The starting design is an antibody Fv that sits on its target, a DUF985 domain-containing protein from Actinomycetaceae, mainly through its heavy chain. All structures and binding effects here are computed rather than measured, and each chain is numbered sequentially.

Target: MTDQLDVSTEAIGLVNSLCLEPHPEGGWFRRTWTAPAVVETEGGRRATASAILFLLDQDMEARWHVVRSDELWLWHGPGALEIQFGGTGDAPCNQPETIILGAPQVSTVNEAGTQSASPSPDQAGTPQVPTDAANPVQVLVKAGTWQRTFARDSVALATCVVSPEFTYEDWRLAENV

Starting design: VH: EVQLQQSGAELVKPGASVKLSCTASGFTIRYNFMHWVKQRPEKGLEWIGRIFAGYNFIKYDPKFQDKATITADTSSNTAYLQLSSLTSEDTAVYYCAGQLDVAIKYWGQGTTLTVSS VL: DIQMTQSPASLSASVGETVTITCRASGNIINELAWYQQKQGKSPQLLVYNAHTLKDGVPSRFSGSGSGTQYSLKINSLQPEDFGSYYCQHSKEPPWTFGGGTKLEIK

A model of the two together, with the target as the first chain:
């Protein structure tokens, strides 16, 4: 028998309709864009940006990894994504900070108050995300920050934009656990 | 120190089936693609397909779709290639090959299959 | 499916010469190309990936170049151990097709 994970029917459908393939971190992806402009980096020439579609099925993980470039996560649903930040050290830290990307709540400006949920401003130099009632729909993971991501409740789709361009030369998994 | 150890040579009759194996060490097939490649002496290398065993995600070259079945057992870290309805065209060396990042990096020693009546 | 056209099919050269092997893809493969060396009776071995990145341990006399649909492997100052067969392969999308190969014979 096999130790293969059960992939949900919803995820299989999306993988097929979006032409996705397995990612070494976990989940499924396809590169959808590479910018035509080029920049010099310490790792060599790179396009100024690249983008992928990225899919996690329920209870699947994008494992701890780090990239030399900034990575912008743009949530598409339907499930929420839990993103953990492990700092900038040699390995992910033991108590990572966490954000949930998911459906935003509709703000109300009724007589109950002047406003409802609003995002808090990020602190400078830290990939801190608001913890108020609203779910953010995007988050920036700064270059050199350890990250891992879960889809906790249902299949979730995102676009990940990496600038400068993603290459495996700029990428590292946490030591093979 | 990565090793891909393939099963021994096979001599089979036309119309039969055969299942070749490839056991990895230092290379985990649950998290990495394993490829299968055919080589006939005068045809060079032909890509058969690959499996990502952790998700049972398999792709074939269309010309092998009805000939080859790729499977894997993550608990034994072993990939398999089954070939059906054997003909003399299936006489070849078959390699398993491990993908790392964006290229095939590790190769098994090859298994010689001879189809003879 | 993307097809790889490799040339020449065979090549004979002397030690110390520089040789170039070319591959043409039927569609843009965006530098997702590898070169392999296969010595007689042995498994293939990776030389170059991403069109121009040498695998660790491969002598610097090997180099890959090209972009789009046109790619080359160059071997400077040919050595006796360089004889054998060479294959290109794209990794843009399945099937990961190989070029037809080049047999390099050293005089």
């Amino acid at each position: 028998m096999t130790d293969q994970l059960d992939v949900s029917t919803e995820a299989i459908g999306l993988v097929n309709s979006l032409c996705l393939e397995p990612h070494p971190e976990g989940g499924w992806f396809r590169r959808t864009w590479t910018a035509p402009a080029v920049v010099e980096t310490e790792g060599g020439r790179r396009a100024t940006a690249s983008a992928i579609l990225f899919l996690l099925d329920q209870d699947m993980e994008a494992r701890w990894h780090v990239v030399r470039s900034d990575e912008l996560w743009l949530w598409h649903g339907p499930g929420a994504l839990e993103i953990q930040f492990g700092g900038t050290g040699d390995a992910p830290c033991n108590q990572p900070e966490t954000i949930i990307l998911g459906a935003p709540q509709v703000s109300t400006v009724n007589e109950a108050g002047t406003q409802s949920a609003s995002p808090s401003p990020d602190q400078a130099g830290t990939p801190q995300v608001p913890t108020d009632a609203a779910n953010p729909v995007q988050v920036l993971v700064k270059a050199g920050t350890w990250q891992r991501t879960f889809a906790r409740d249902s299949v979730a789709l995102a676009t990940c934009v990496v600038s400068p361009e993603f290459t495996y030369e700029d990428w590292r998994l946490a030591e093979n656990v | 120190e990565v090793q891909l150890q393939q099963s021994g040579a096979e001599l089979v009759k036309p119309g039969a089936s055969v299942k070749l194996s490839c056991t990895a060490s230092g290379f985990t097939i649950r998290y990495n693609f394993m490829h299968w490649v055919k080589q006939r002496p005068e045809k060079g290398l032909e890509w058969i397909g690959r499996i990502f065993a952790g998700y049972n995600f398999i792709k074939y070259d269309p010309k092998f779709q009805d000939k080859a079945t790729i499977t894997a057992d993550t608990s034994s870290n072993t990939a398999y290639l089954q070939l059906s309805s054997l003909t003399s065209e299936d006489t070849a060396v078959y390699y398993c090959a491990g993908q790392l990042d964006v290229a095939i990096k590790y190769w098994g020693q090859g298994t010689t299959l001879t189809v003879s009546s | 499916d993307i097809q790889m056209t490799q040339s020449p099919a065979s090549l004979s050269a002397s030690v110390g010469e520089t040789v170039t092997i070319t591959c043409r893809a039927s569609g843009n493969i965006i530098n997702e190309l590898a070169w392999y060396q296969q010595k007689q009776g042995k498994s293939p071995q990776l030389l170059v990936y991403n069109a121009h990145t040498l695998k660790d341990g491969v002598p610097s006399r090997f180099s890959g170049s090209g972009s789009g649909t046109q790619y080359s492997l160059k071997i400077n100052s040919l050595q006796p151990e360089d004889f054998g067969s060479y294959y290109c392969q794209h990794s843009k999308e399945p099937p990961w097709t190989f070029g037809g190969g080049t047999k390099l014979e050293i005089k």

Heavy-chain Phe33, Phe52, Tyr55 and Phe57 gather around Pro22 in a target strand, with the last two also reaching target Trp28. Heavy-chain Arg50 forms a salt bridge with target Glu21, which light-chain Pro94 also touches. Heavy-chain Arg30 and Gly54 meet the target's N-terminal segment at Asp3 and Leu5, while heavy-chain Asp101 and Val102 rest against target Tyr168.

Step 1. What does heavy-chain Tyr31Gln/Phe57Leu, in CDR-H1 and CDR-H2, do to the starting design?

Result: A predicted loss. In the starting design, heavy-chain Tyr31 lies against target Arg63, and Phe57 covers target Glu21, Pro22 and Trp28. The variant has no reliable placement, so its contacts are unknown. Removing two aromatic rings probably costs packing surface, but their shares cannot be separated.

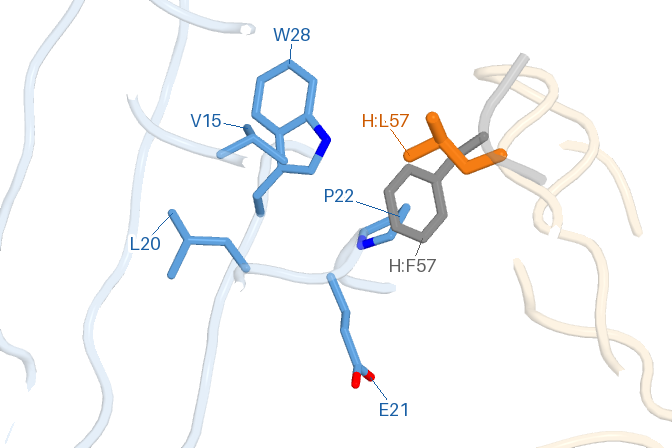
Heavy-chain Phe57Leu near target Glu21, Pro22 and Trp28, with the old side chain gray, the new one orange and target residues blue, as in all the close-ups. Only one of the repeated predictions is pictured each time, with dashes for its possible hydrogen bonds; only those that persist from model to model count as bonds in the text.

Step 2. How does heavy-chain Arg50Asn/Phe52Trp fare in CDR-H2?

Result: This pair also gives a predicted loss, with no dependable pose. Asparagine is neutral and cannot reproduce the salt bridge to target Glu21, while tryptophan puts a larger ring where phenylalanine meets target Pro22. Either mutation could be responsible.

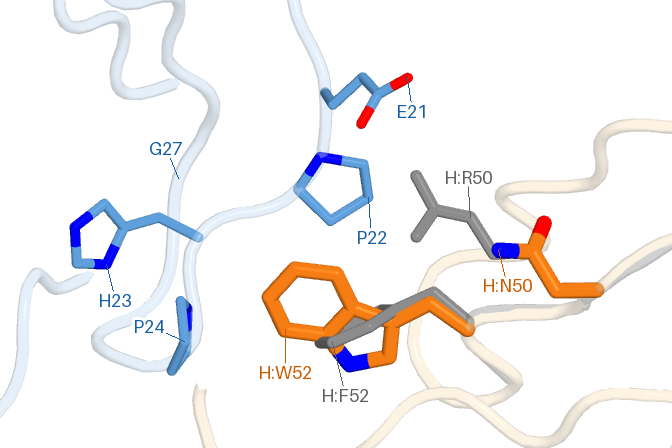
Heavy-chain Arg50Asn/Phe52Trp laid onto the earlier pose, near target Glu21, Pro22 and His23.

Step 3. What happens with heavy-chain Phe52Asn alone?

Result: The single mutation brings a predicted loss and leaves the pose uncertain. Aromatic faces pack well against proline rings, and a small polar amide is probably a poor substitute for phenylalanine over target Pro22.

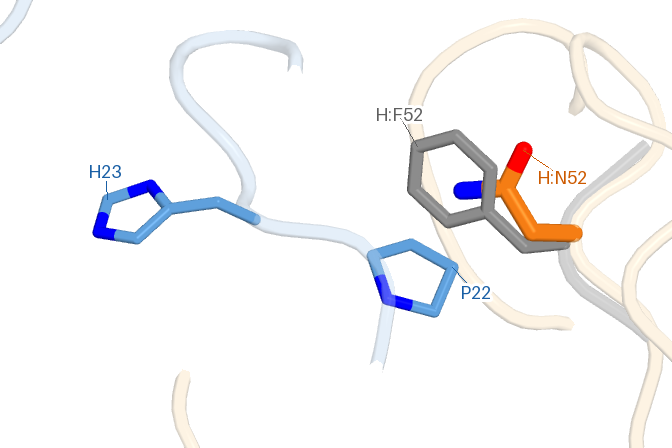
Heavy-chain Phe52Asn laid onto the earlier pose, beside target Pro22 and His23.

Step 4. What if heavy-chain Phe52Asn/Asn56Ala is combined with light-chain Thr53Glu in CDR-L2?

Result: The combination is a predicted loss. Heavy-chain Asn56 only grazes target Gln4 in the starting design, as light-chain Thr53 does target Glu169. The variant cannot be placed reliably. Since Phe52Asn is unfavorable alone, all we learn is that the two peripheral mutations do not rescue it.

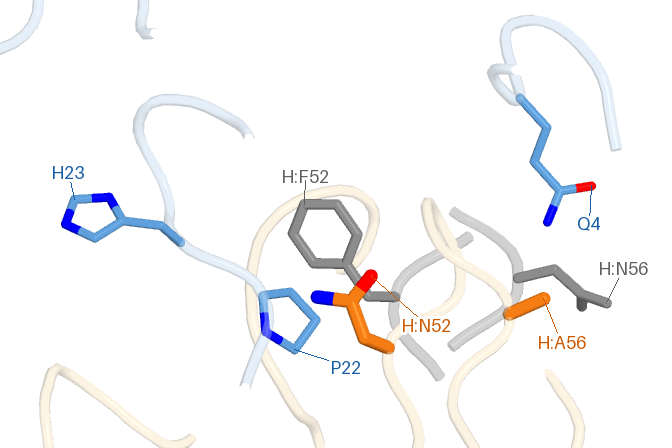
Heavy-chain Phe52Asn/Asn56Ala with target Gln4, Pro22 and His23.

Step 5. How does the design respond to heavy-chain Phe57Gln?

Result: With a predicted loss. The phenyl ring spans target Glu21, Pro22 and Trp28, and with glutamine there is no trustworthy pose. A flexible polar chain likely lacks the broad, flat surface that this largely nonpolar patch offers room for.

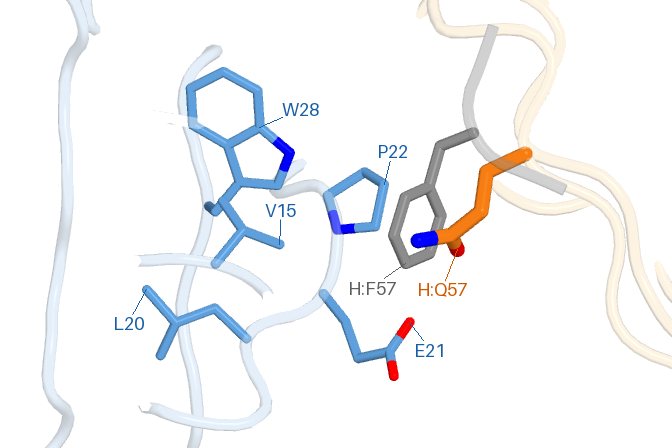
Heavy-chain Phe57Gln near target Glu21, Pro22 and Trp28.

Step 6. What comes of heavy-chain Asn56Ser/Phe57Leu?

Result: A predicted loss follows, again without a settled pose. Serine shortens a residue that scarcely reaches target Gln4, and leucine keeps heavy-chain position 57 hydrophobic but removes its ring. Together with steps 1 and 5, this suggests that an aromatic shape matters there, although leucine is never tested alone.

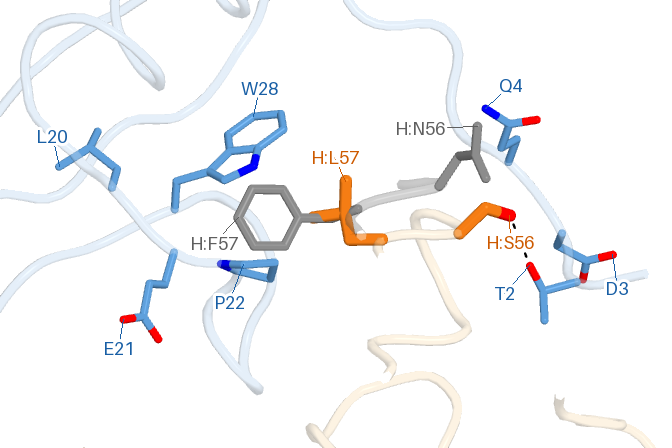
Heavy-chain Asn56Ser/Phe57Leu with target Gln4, Glu21, Pro22 and Trp28.

Step 7. What is the effect of heavy-chain Ala53Leu, also in CDR-H2?

Result: The outcome is a predicted loss. Alanine makes only glancing contact with target Gln4, and the leucine variant has no reliable pose, so the contacts do not explain it. The extra bulk may crowd the loop or the target's N-terminal segment.

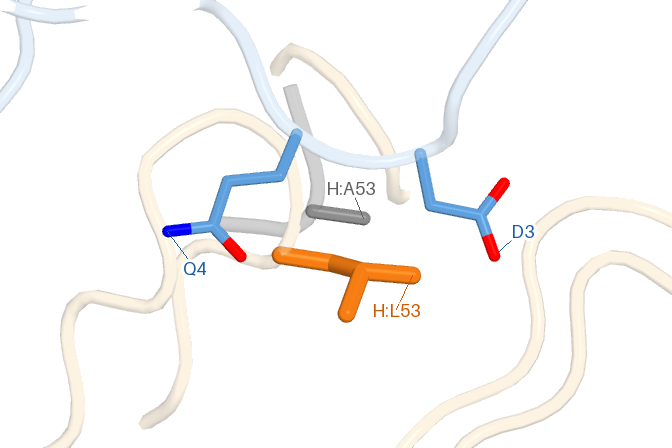
Heavy-chain Ala53Leu beside target Asp3 and Gln4.

Step 8. How does heavy-chain Phe57Tyr compare with the starting design?

Result: It gives a predicted gain and becomes the running best. Tyrosine covers the same target residues as phenylalanine: Glu21, Pro22 and Trp28. It keeps the ring that glutamine and leucine lack, and adds a hydroxyl that may suit the polar edge of the patch. No new hydrogen bond appears, however, so the contacts leave the gain unexplained.

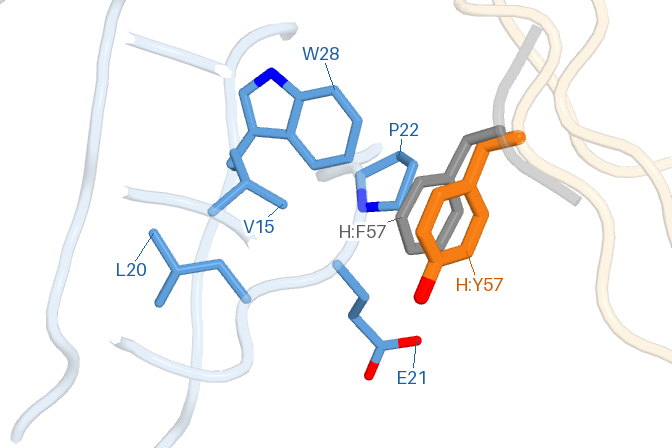
Heavy-chain Phe57Tyr with target Glu21, Pro22 and Trp28.

Step 9. With Tyr57 in the heavy chain, what does heavy-chain Arg50Gly do?

Result: Against the running best, this is a predicted loss, and the pose becomes uncertain. Glycine has no side chain to pair with target Glu21. Losing that salt bridge is the likely cause, consistent with step 2, though glycine may also loosen the antibody locally.

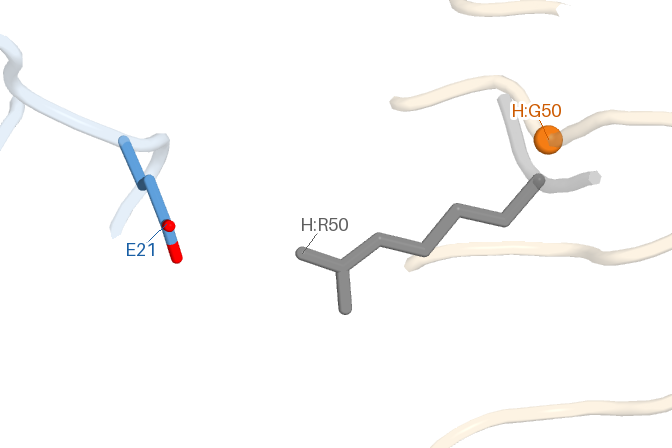
Heavy-chain Arg50Gly with target Glu21.

Step 10. What happens with heavy-chain Gly54Leu/Asp101Glu, in CDR-H2 and CDR-H3?

Result: A large predicted gain makes this the running best, and both mutations are carried forward. Heavy-chain Leu54 keeps glycine's backbone-to-backbone hydrogen bond with target Leu5 and adds side-chain packing against that residue, a natural hydrophobic pairing. Heavy-chain Glu101, one carbon longer than aspartate, still rests on target Tyr168. The pose also shifts, bringing heavy-chain Phe52 against target His23. The added packing plausibly helps, but neither mutation can be credited alone.

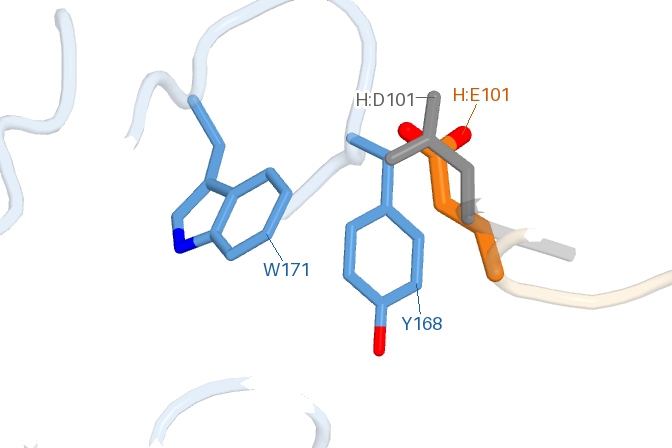
Heavy-chain Asp101Glu near target Tyr168 and Trp171.

Step 11. How does heavy-chain Leu54Gly/Leu100Gly fare together with light-chain Lys92Tyr?

Result: The predicted loss is large. Back at glycine, heavy-chain position 54 retains its backbone hydrogen bond but no longer packs against target Leu5, and heavy-chain Tyr55 loses a contact that it has in the running best, with target Val7. The other two positions, in CDR-H3 and CDR-L3, make no lasting target contact before or after. This fits a useful role for heavy-chain Leu54, but a glycine at heavy-chain position 100 could also unsettle CDR-H3.

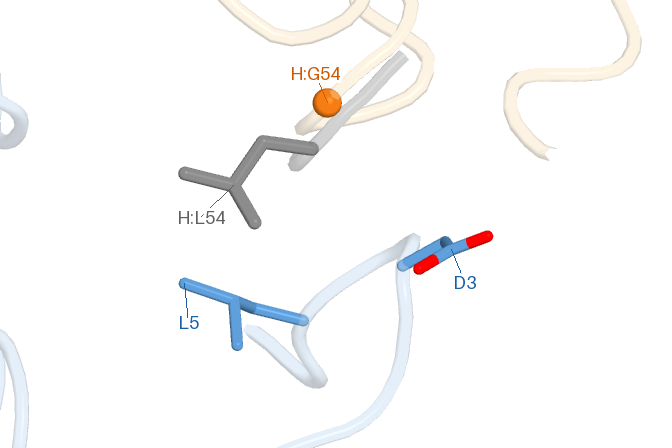
Heavy-chain Leu54Gly beside target Asp3 and Leu5.

Step 12. What does heavy-chain Tyr31Asp/Tyr55Thr do to the running best?

Result: It produces a large predicted loss. Heavy-chain Tyr31 covers target Glu25, Gly26 and Arg63 in the running best, whereas aspartate holds none of them. Heavy-chain Tyr55 spans target Val7, Pro22, Gly27 and Trp28 and hydrogen-bonds to the Gly27 backbone; the much shorter threonine reaches only Trp28.

The pose shifts, and the backbone bond between heavy-chain Leu54 and target Leu5 disappears. New light-chain contacts with target Tyr168 and Glu169 apparently cannot make up for the two rings.

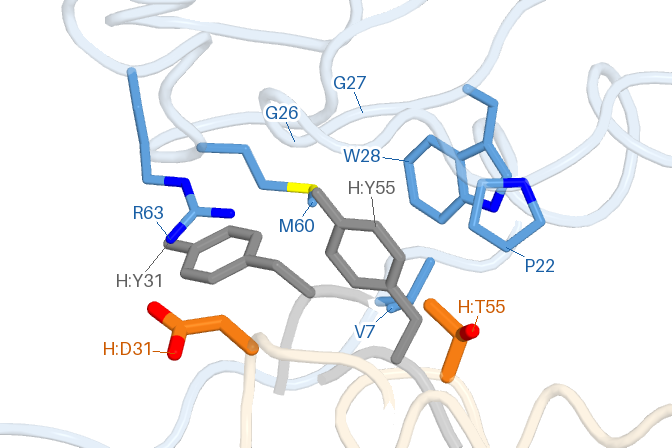
Heavy-chain Tyr31Asp/Tyr55Thr near target Val7, Pro22, Gly27, Trp28 and Arg63.

Step 13. What is the effect of light-chain Ile30Thr in CDR-L1?

Result: Predicted binding is essentially unchanged, and the running best stays. Neither side chain makes a steady contact with the target, which probably explains why exchanging a hydrophobic residue for a polar one matters so little.

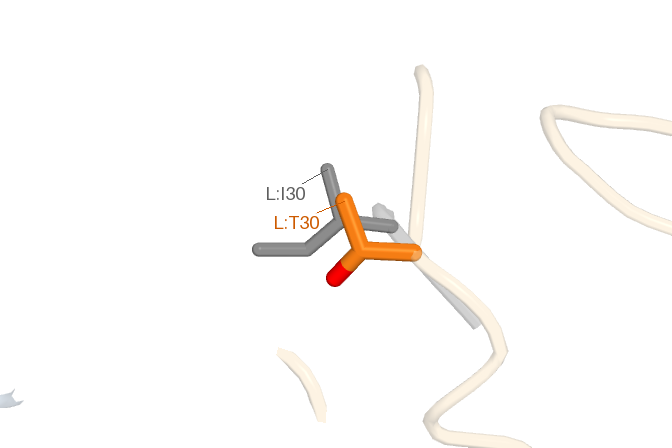
Light-chain Ile30Thr, with no target residue close enough to be drawn.

Step 14. How does heavy-chain Phe52Trp fare by itself?

Result: A large predicted loss. Tryptophan keeps phenylalanine's contacts with target Pro22 and His23 and adds Pro24, but the pose shifts. Heavy-chain Arg50 loses its salt bridge to target Glu21, heavy-chain Tyr55 leaves target Pro22, and heavy-chain Tyr31 leaves target Arg63. New contacts around target Tyr168 and Leu173 do not compensate. Taken with the asparagine result, this suggests a site that needs a ring of limited size: a residue can touch more of the target while displacing its neighbors.

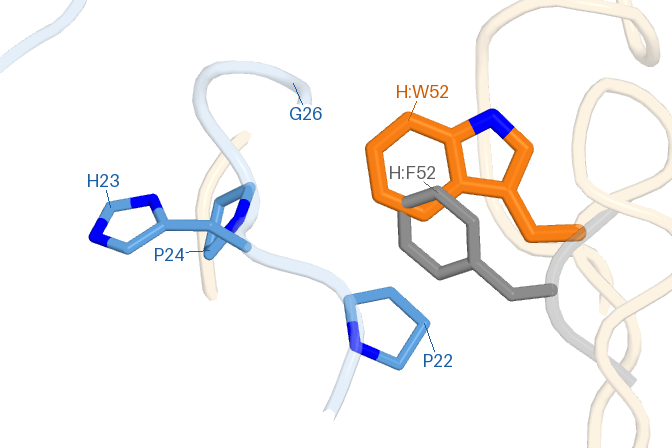
Heavy-chain Phe52Trp beside target Pro22, His23 and Pro24.

Step 15. What comes of heavy-chain Arg30Ser together with light-chain Ile30Thr/Pro94Tyr?

Result: The three give a predicted gain and all enter the running best. In CDR-L3, light-chain Pro94 has by now lost steady contact with the target. Tyrosine there packs against target Glu21 and hydrogen-bonds to it, and heavy-chain Tyr57 now bonds to Glu21 too. Tyrosine hydroxyls are good donors for a carboxylate.

In CDR-H1, heavy-chain Arg30 touches target Asp3 and bonds to its backbone, while serine bonds to the backbone of target Thr2 instead. Heavy-chain Thr74, in the framework, gains a bond to the target's Gln4 backbone. Light-chain Ile30Thr still makes no steady contact and is neutral alone, so the gain probably comes from one or both of the other mutations.

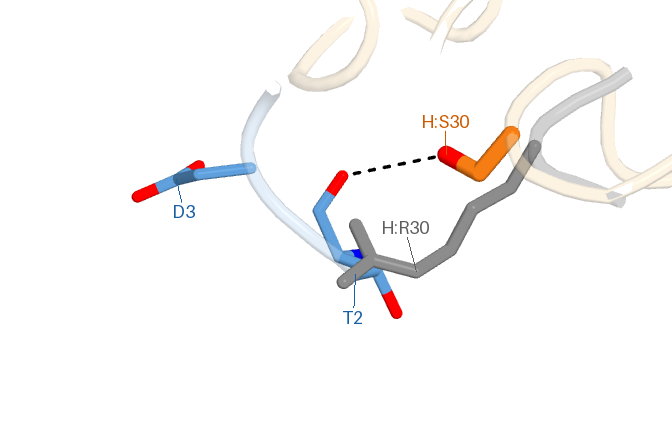
Heavy-chain Arg30Ser near target Thr2 and Asp3.

Step 16. What happens when heavy-chain Val102Tyr, in CDR-H3, is paired with light-chain Tyr94Asp?

Result: The pair brings a predicted loss and is not kept. Heavy-chain Tyr102 preserves valine's packing against target Tyr168 and adds a hydrogen bond to its backbone. Light-chain Asp94, however, gives up both of tyrosine's interactions with target Glu21, and heavy-chain Tyr57 loses its hydrogen bond there. An acid near Glu21 may be repelled, which could outweigh any benefit in CDR-H3, but neither mutation is tested alone.

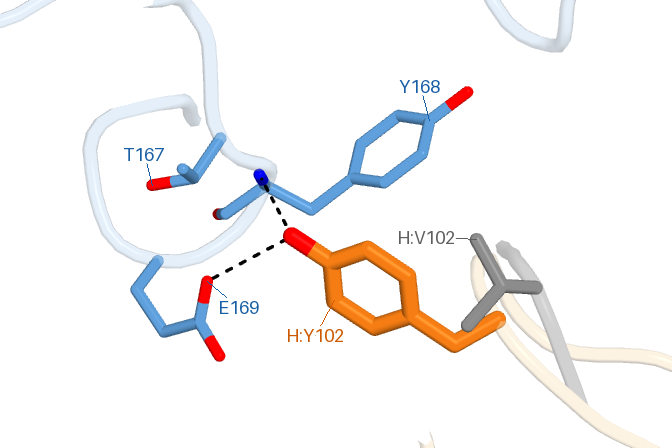
Heavy-chain Val102Tyr beside target Thr167, Tyr168 and Glu169.

The best design overall is the one from step 15, a large predicted gain over the start with a confidently modelled interface. It carries heavy-chain Arg30Ser/Gly54Leu/Phe57Tyr/Asp101Glu and light-chain Ile30Thr/Pro94Tyr.

Final design: VH: EVQLQQSGAELVKPGASVKLSCTASGFTISYNFMHWVKQRPEKGLEWIGRIFALYNYIKYDPKFQDKATITADTSSNTAYLQLSSLTSEDTAVYYCAGQLEVAIKYWGQGTTLTVSS VL: DIQMTQSPASLSASVGETVTITCRASGNITNELAWYQQKQGKSPQLLVYNAHTLKDGVPSRFSGSGSGTQYSLKINSLQPEDFGSYYCQHSKEYPWTFGGGTKLEIK

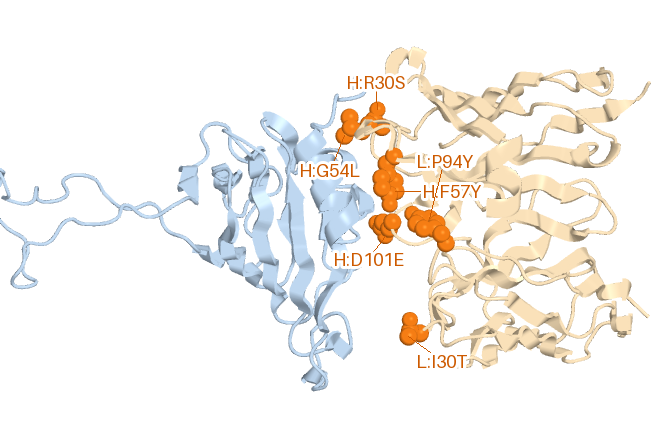
The whole final complex, with the target pale blue, the binder pale orange and side chains that differ from the start as orange spheres.

For this target, the predictions favor an aromatic cluster around its Pro22: phenylalanine at heavy-chain position 52 and tyrosines at 55 and 57, alongside the untested Phe33. Heavy-chain Tyr31 extends that cover toward target Arg63. Target Glu21 is best served by a positive charge and hydroxyl donors, supplied by heavy-chain Arg50 and Tyr57 and light-chain Tyr94.

Along the target's N-terminal segment, the favored design combines backbone hydrogen bonds with hydrophobic packing from heavy-chain Leu54 against target Leu5. Heavy-chain Glu101 and Val102 cover target Tyr168, with Glu101 also reaching target Trp171, though side-chain preferences there are less settled.

The predictions argue against replacing the central rings with smaller side chains, enlarging heavy-chain Phe52 to tryptophan or Ala53 to leucine, removing heavy-chain Arg50 and, more tentatively, placing an acid near target Glu21. In these models, extra contacts around target Tyr168 do not repay a weakened hold on the target's Glu21 and Pro22.